Swapping side chains in a minibinder against a DUF488 protein

The surface this binder covers runs from a target helix, across neighbouring strands, to the loops beside them, and it mixes nonpolar side chains with charged ones. The target is a DUF488 domain-containing protein from Bacillales, possibly just one domain of it. The binder, 94 residues long, meets it with its second and third helices.

Target sequence: MELYTTGYEGELIDQWVEKLRDAGVTVLVDIRERAISRKKGFSKTALRNQLEANDISYLHYRDLGSPSEIRKKLMRDKDYISFFEQYNQHLNDQEEKLRELATILEHEKACLMCFEKNHRQCHRSAVVERLEKIYPGEVRVEHL

Starting binder: NAEEDLRDAERELKVIEQLPPSARLRRLKRLERKVERDLRRLYRELREFPQNARRQGISPEKIRKIIRQFIKLIMRYQKVLYRIRRDIREAEKQ

Backbone model:
Amino acid sequence: MELYTTGYEGELIDQWVEKLRDAGVTVLVDIRERAISRKKGFSKTALRNQLEANDISYLHYRDLGSPSEIRKKLMRDKDYISFFEQYNQHLNDQEEKLRELATILEHEKACLMCFEKNHRQCHRSAVVERLEKIYPGEVRVEHL
Amino acid sequence: NAEEDLRDAERELKVIEQLPPSARLRRLKRLERKVERDLRRLYRELREFPQNARRQGISPEKIRKIIRQFIKLIMRYQKVLYRIRRDIREAEKQ
Repeated sequence: MELYTTGYEGELIDQWVEKLRDAGVTVLVDIRERAISRKKGFSKTALRNQLEANDISYLHYRDLGSPSEIRKKLMRDKDYISFFEQYNQHLNDQEEKLRELATILEHEKACLMCFEKNHRQCHRSAVVERLEKIYPGEVRVEHL
Repeated sequence: NAEEDLRDAERELKVIEQLPPSARLRRLKRLERKVERDLRRLYRELREFPQNARRQGISPEKIRKIIRQFIKLIMRYQKVLYRIRRDIREAEKQ
């Protein structure tokens, strides 16, 4: 299974979508708890419309988003260790969603999306690690 | 079929939303379980579809188009299920 990840921090929508196309991504999986952004083109409806115009399907797995309370705490204290501990506890309840995502990955080149440029500072890295644990040796990951 | 099942669920949800709040919870939970089963079935069909289609000689281009239709339908199911779960939480506050 091939899995890509990306953030959109510091990027413009046209160049960001071109990056996905160049990588051969066929499904964008939005793992933001809320698919809303002040950045032009990155709110749900606008994003889906542009992706679909470029033959990229859009899926929103809001339950894989980082809960707002732990995200707000991270913004105050910058404690990534605590953040990932709490987010991984959240993921313990999401095994069915993770298996649904794996079903998509069996057939599509999917890309997980959140905001942060650095994947090590984003919950998308925890999703990747959990998929690798559930499907050992089956997931190949590239951070775009 | 899966699209008819979804429209049935949407109609049932509209009926439930017109009931007094005290009468909603049991029907909402029943509907949630039904939609969850339907969504699991949809993912199972998606998992099996490409291999079955290749054995029948269906073109790779047509297979990809049908997979995109599966993904759109999954998105619609997730939206309905999210709404049912919100309505359950609201009914539990009542």

All structures here are computer models, and every effect on binding is predicted from them rather than measured. Each mutant carries one swap in the binder and is compared with the running best, initially the starting design.

1. Binder I71, in helix 3, rests against target S57, L59 and E108. Is there any binding benefit from I71M? Result: None; it is predicted to be a large liability. The mutant cannot be placed reliably on the target, so its contacts are unknown. Methionine is also nonpolar, but its longer, unbranched chain may fit this spot poorly.

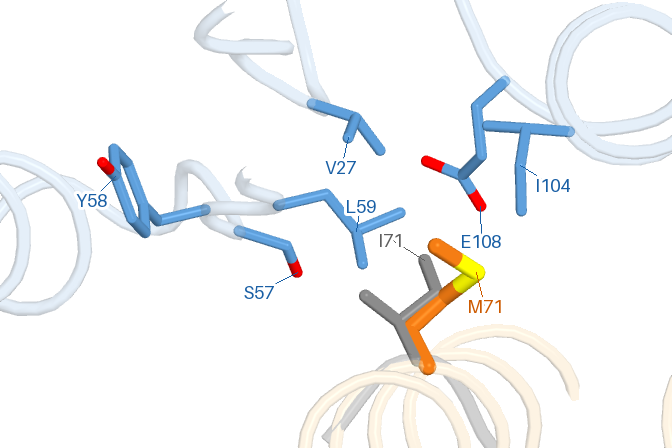
I71M laid onto the earlier design's pose near target S57, L59 and E108, with the old side chain gray, the new one orange and target residues blue. The close-ups each come from a single predicted structure, whose polar contacts are dashed; the text goes by what most predictions agree on, which may be fewer bonds.

2. Binder M75, one turn further along, lies against target strand residues L59 and H60. Is M75I a gain, a loss or neutral for binding? Result: A predicted loss. Again no dependable pose emerges. Isoleucine branches close to the backbone and may crowd the strand where methionine can bend away.

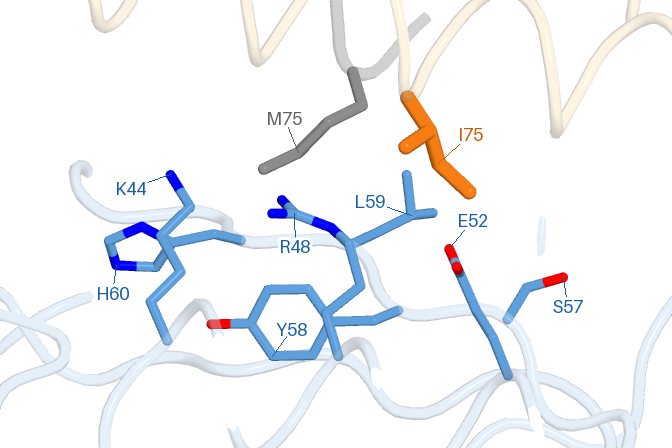
M75I beside target Y58, L59 and H60.

3. Binder Y82, in helix 3, touches target R62. Does Y82H cost anything in binding? Result: Yes, predicted binding falls. The model is unsure how this mutant sits. Perhaps histidine's smaller ring offers the arginine too little surface to lie against.

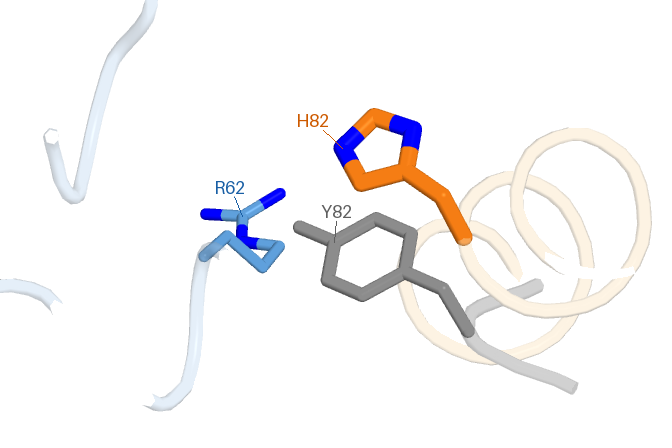
Y82H beside target R62.

4. Binder M75 contacts target L59 and H60. If only mutants that improve binding are worth keeping, does M75G qualify? Result: It qualifies; predicted binding rises greatly, and this becomes the running best. Glycine only grazes L59. Binder R47 loses its salt bridge to target E106, while binder R68 and I71 leave target D55 and S57, respectively. Lost contacts do not explain a gain, especially with a residue that usually destabilizes helices. Taken with M75I, the result suggests that bulk here keeps the helix from settling against the strand.

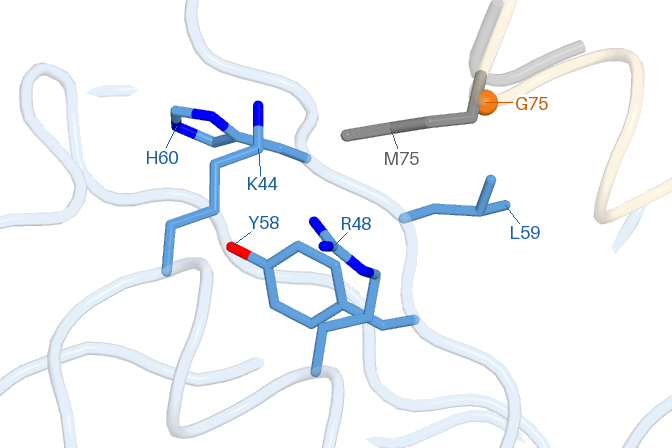
M75G beside target Y58, L59 and H60.

5. Binder R40, in helix 2, forms a salt bridge with target E96. Does R40E make this a weaker binder? Result: Yes, weaker by prediction. The new glutamate sits near E96, so an attraction has probably become a repulsion between negative charges.

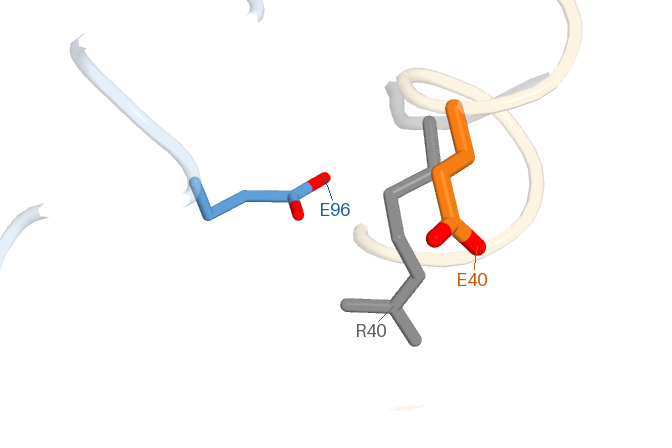
R40E beside target E96.

6. Binder K79, in helix 3, has no lasting contact with the target. Could K79S give a tighter hold? Result: Yes, a tighter predicted hold, and the swap joins M75G in the running best. Serine brushes target K44. So light a touch explains little; more likely it helps to replace a long, positive side chain with a small, neutral one near a target lysine.

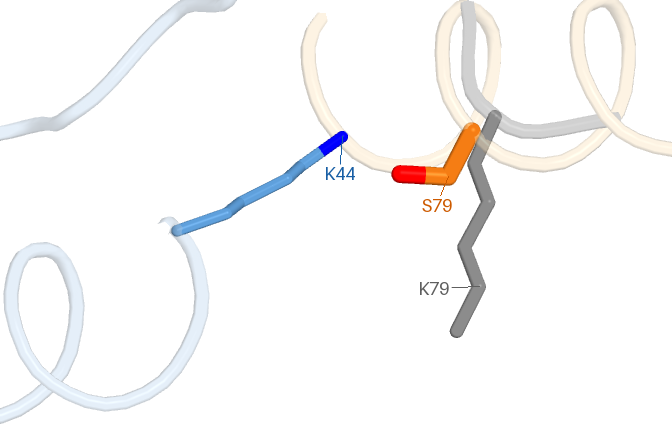
K79S beside target K44.

7. Binder L46, in helix 2, leans on target T103 and H107. Does L46N bring any binding benefit? Result: None; it is a predicted liability. Asparagine hydrogen-bonds to H107, and binder R47 and I71 pick up target E106 and S57, respectively, but binder Y43 loses T103. The new bond apparently cannot repay the loss of nonpolar cover over the target helix.

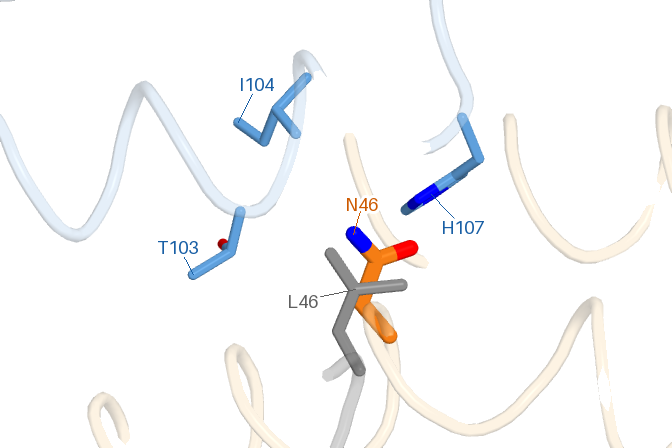
L46N beside target T103, I104 and H107.

8. Binder S79 lies just within reach of target K44. Should S79W be labelled gain, loss or neutral? Result: Loss, and a large one in the prediction. Tryptophan presses against target K44, T45 and R48, and binder I71 reaches target I104. More contact need not mean a better fit: the big ring may wedge against this polar patch. Lysine, serine and tryptophan together suggest that position 79 does best small.

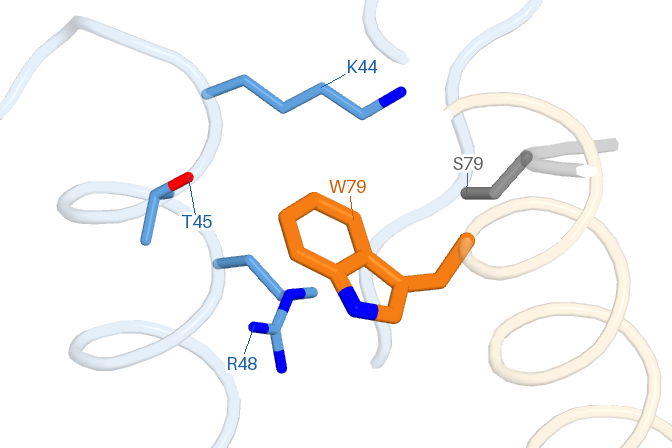
S79W beside target K44, T45 and R48.

9. Binder I74, in helix 3, skims target L59 and I104. Does I74V carry a cost in binding? Result: Yes, some predicted binding is lost. Valine settles against L59 but no longer reaches I104. Binder I71 now touches I104, and binder Q78 hydrogen-bonds to the backbone of target H60. The contacts give no clear explanation, though the longer isoleucine may better span the gap between target strand and helix.

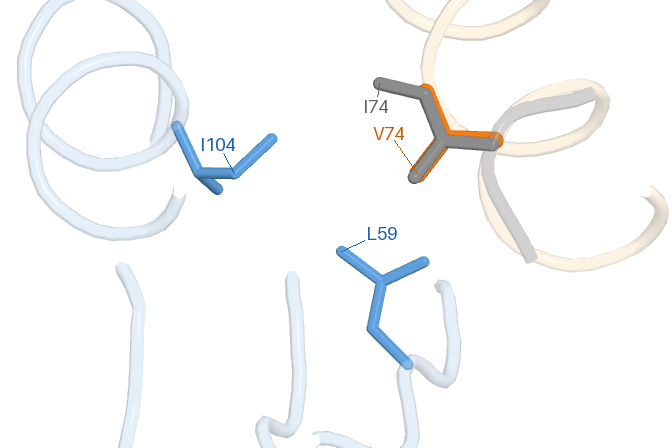
I74V beside target L59 and I104.

10. Binder I71 now rests on target L59 and E108. With a budget only for improved binding, does I71E qualify? Result: It does not; predicted binding drops sharply. No trustworthy pose is found. A negative charge would plausibly suit neither the nonpolar L59 nor the acidic E108.

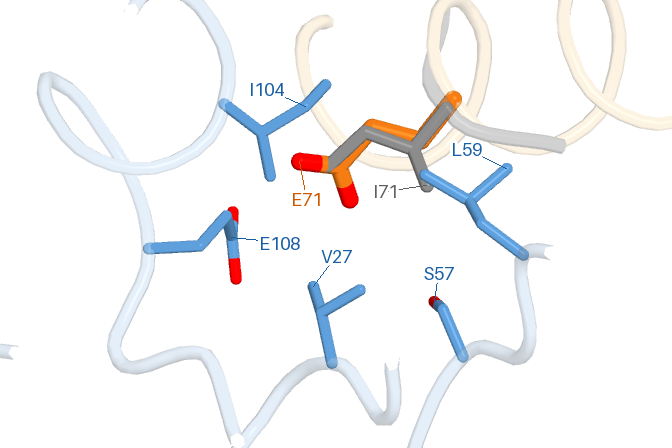
I71E laid onto the earlier design's pose near target L59, I104 and E108.

11. Binder R40 lies along target E96 and pairs with its charge. Does R40Y weaken the binder? Result: Yes, it is predicted to bind more weakly. Tyrosine makes only glancing contact with E96. Since both a neutral and a negative replacement do worse, the salt bridge itself seems to matter.

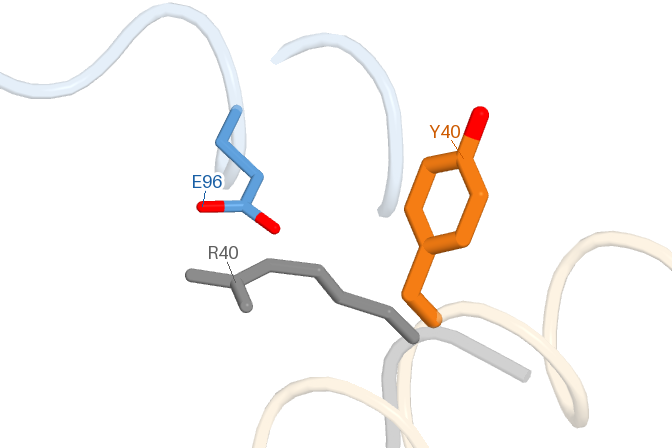
R40Y beside target E96.

12. Binder R85, in helix 3, forms a salt bridge with target D63 in the running best. Could R85F tighten the hold? Result: Yes, the modelled hold is tighter, and the swap is carried forward in the new running best. Phenylalanine lies against target E33 and R62, and the pose shifts. Binder R47 rests more fully on target T103, and binder R68 hydrogen-bonds to the backbone of target T26. Meanwhile binder L46 leaves target H107, and binder E36 comes near the like-charged target D63. The ring may suit the long side chain of R62 better than another arginine does, but the shift makes the cause hard to isolate.

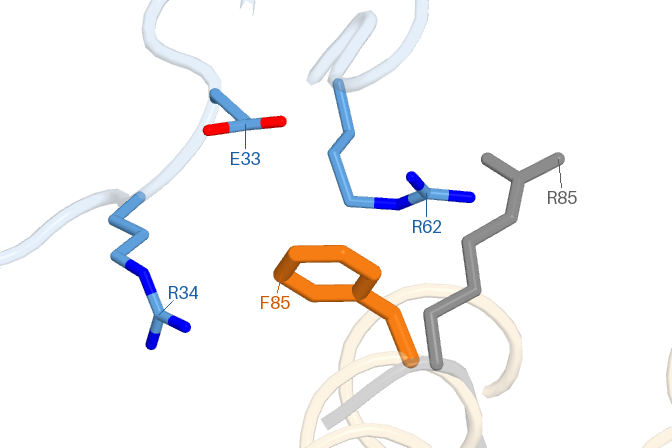
R85F beside target E33, R34 and R62, with the old binder laid onto the new pose.

13. Binder N52, in helix 2, makes no persistent target contact. Is there a binding benefit from N52E? Result: No predicted benefit and no harm, so the running best stands. Glutamate also stays clear of the target, which probably explains the tie. Elsewhere, binder I71 gains target V27, while binder Y82 and F85 lose target A35 and E33, respectively.

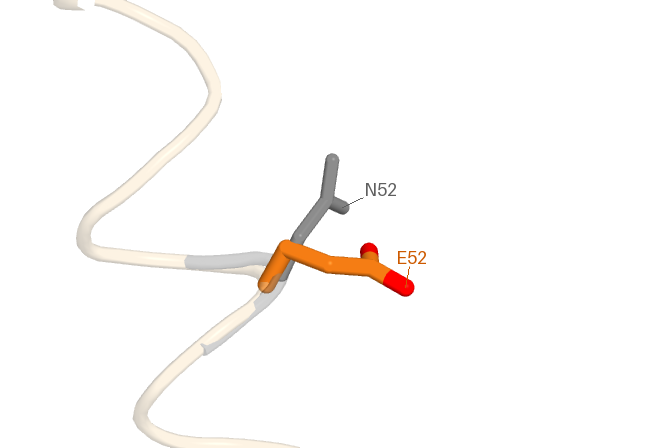
N52E, with no target residue close enough to be drawn.

14. Binder R47, in helix 2, lies on target T103 and hydrogen-bonds to it. Is R47N a gain, a loss or neutral? Result: A large predicted loss. Asparagine only just reaches target T103 and E106. On the other helix, binder S79 loses a hydrogen bond to target K44, and binder F85 leaves target E33. Arginine's length probably lets it cover T103 and bond to it at once, steadying the wider interface.

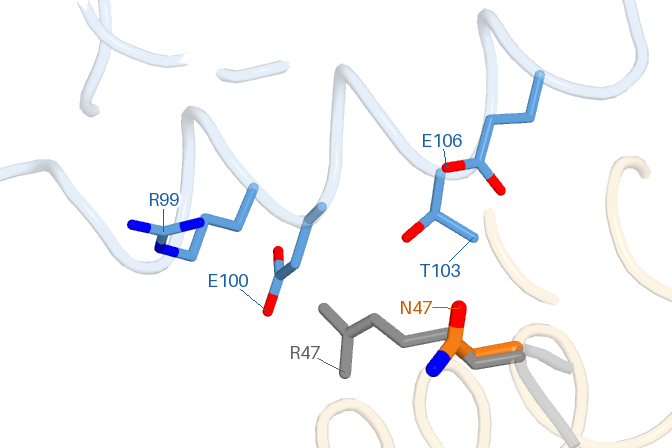
R47N beside target T103 and E106.

15. Binder I71 sits against target L59 and E108. Does I71V cost any binding? Result: No cost; predicted binding holds, though without a gain the swap is not kept. Valine preserves both contacts. Binder R89 gains target R34, while binder Q78 and F85 lose target Y61 and E33, respectively. Set against methionine and glutamate, valine suggests that this site wants a compact, branched, nonpolar residue.

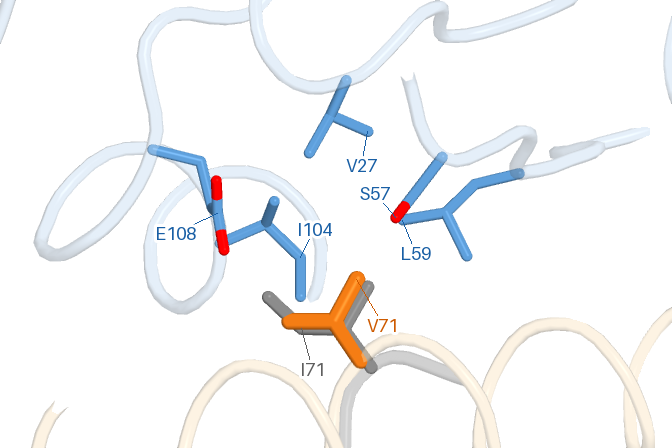
I71V beside target L59, I104 and E108.

16. Binder K93, in helix 3 near the chain's end, has no regular partner on the target. If only better binding earns a place, does K93A qualify? Result: It does not; predicted binding is flat. Alanine finds no partner either, so the position appears to lie outside the interface.

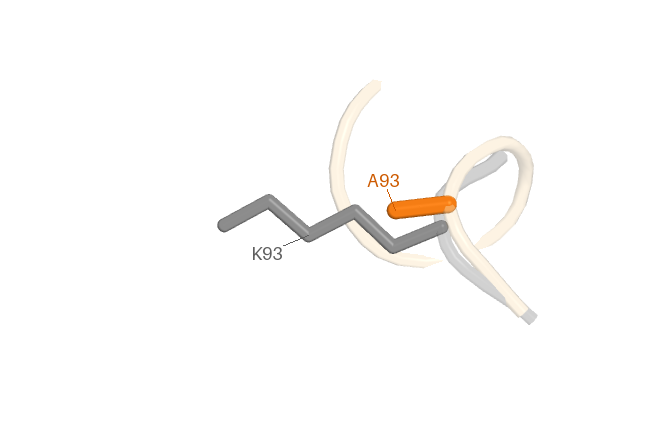
K93A, with no target residue close enough to be drawn.

17. Binder P50, in helix 2, rests against target H107. Does P50L make the binder weaker? Result: Yes, much weaker by prediction. Leucine still touches H107, and binder I71 gains target I104. However, binder Y43 loses target T103 and I104, and binder R47 loses its hydrogen bond to T103. The larger side chain, or the loss of proline's backbone constraint, may unseat helix 2.

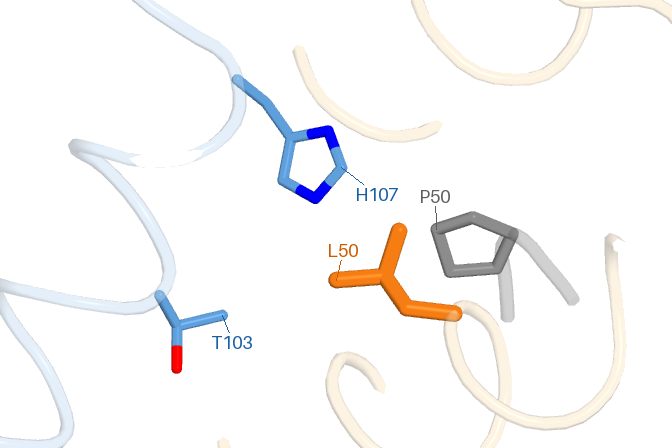
P50L beside target T103 and H107.

The best design overall combines M75G, K79S and R85F. It is predicted to bind far better than the starting design, and its interface is modelled with confidence.

Final binder: NAEEDLRDAERELKVIEQLPPSARLRRLKRLERKVERDLRRLYRELREFPQNARRQGISPEKIRKIIRQFIKLIGRYQSVLYRIFRDIREAEKQ

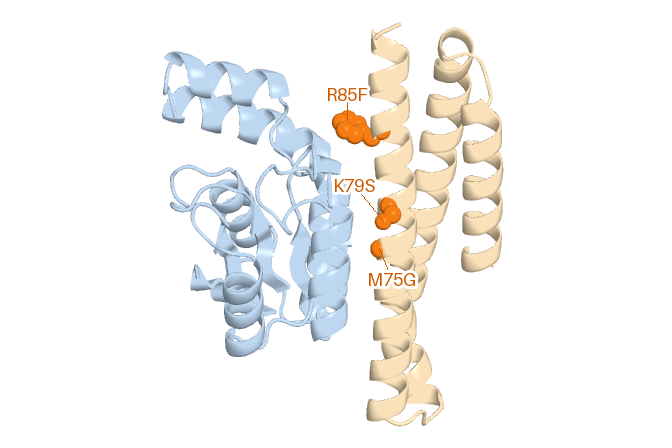
The whole final complex, with the target pale blue, the binder pale orange and side chains that differ from the start as orange spheres.

What does this target want from a binder? Along the target helix, the predictions favor arginine at binder position 40 to pair with E96, and arginine at 47 to cover and bond with T103. They also favor nonpolar L46 and compact P50, facing target T103 and H107. Binder Y43, never swapped, hydrogen-bonds to target Y61 and covers E100, T103 and I104.

Over the target strand at L59, the predictions favor isoleucine or valine at binder 71, isoleucine at 74 and glycine at 75, with a small serine at 79 that hydrogen-bonds to target K44. Around target R62 they favor large aromatic rings: tyrosine at binder 82, which also bonds to the backbone of target A35, and phenylalanine at 85. Binder positions 52 and 93 seem to matter little.

The predictions argue against bulk at binder 50, 75 and 79, a long or acidic side chain at 71, loss of the positive charge at 40, and shorter replacements at 46, 47, 74 and 82.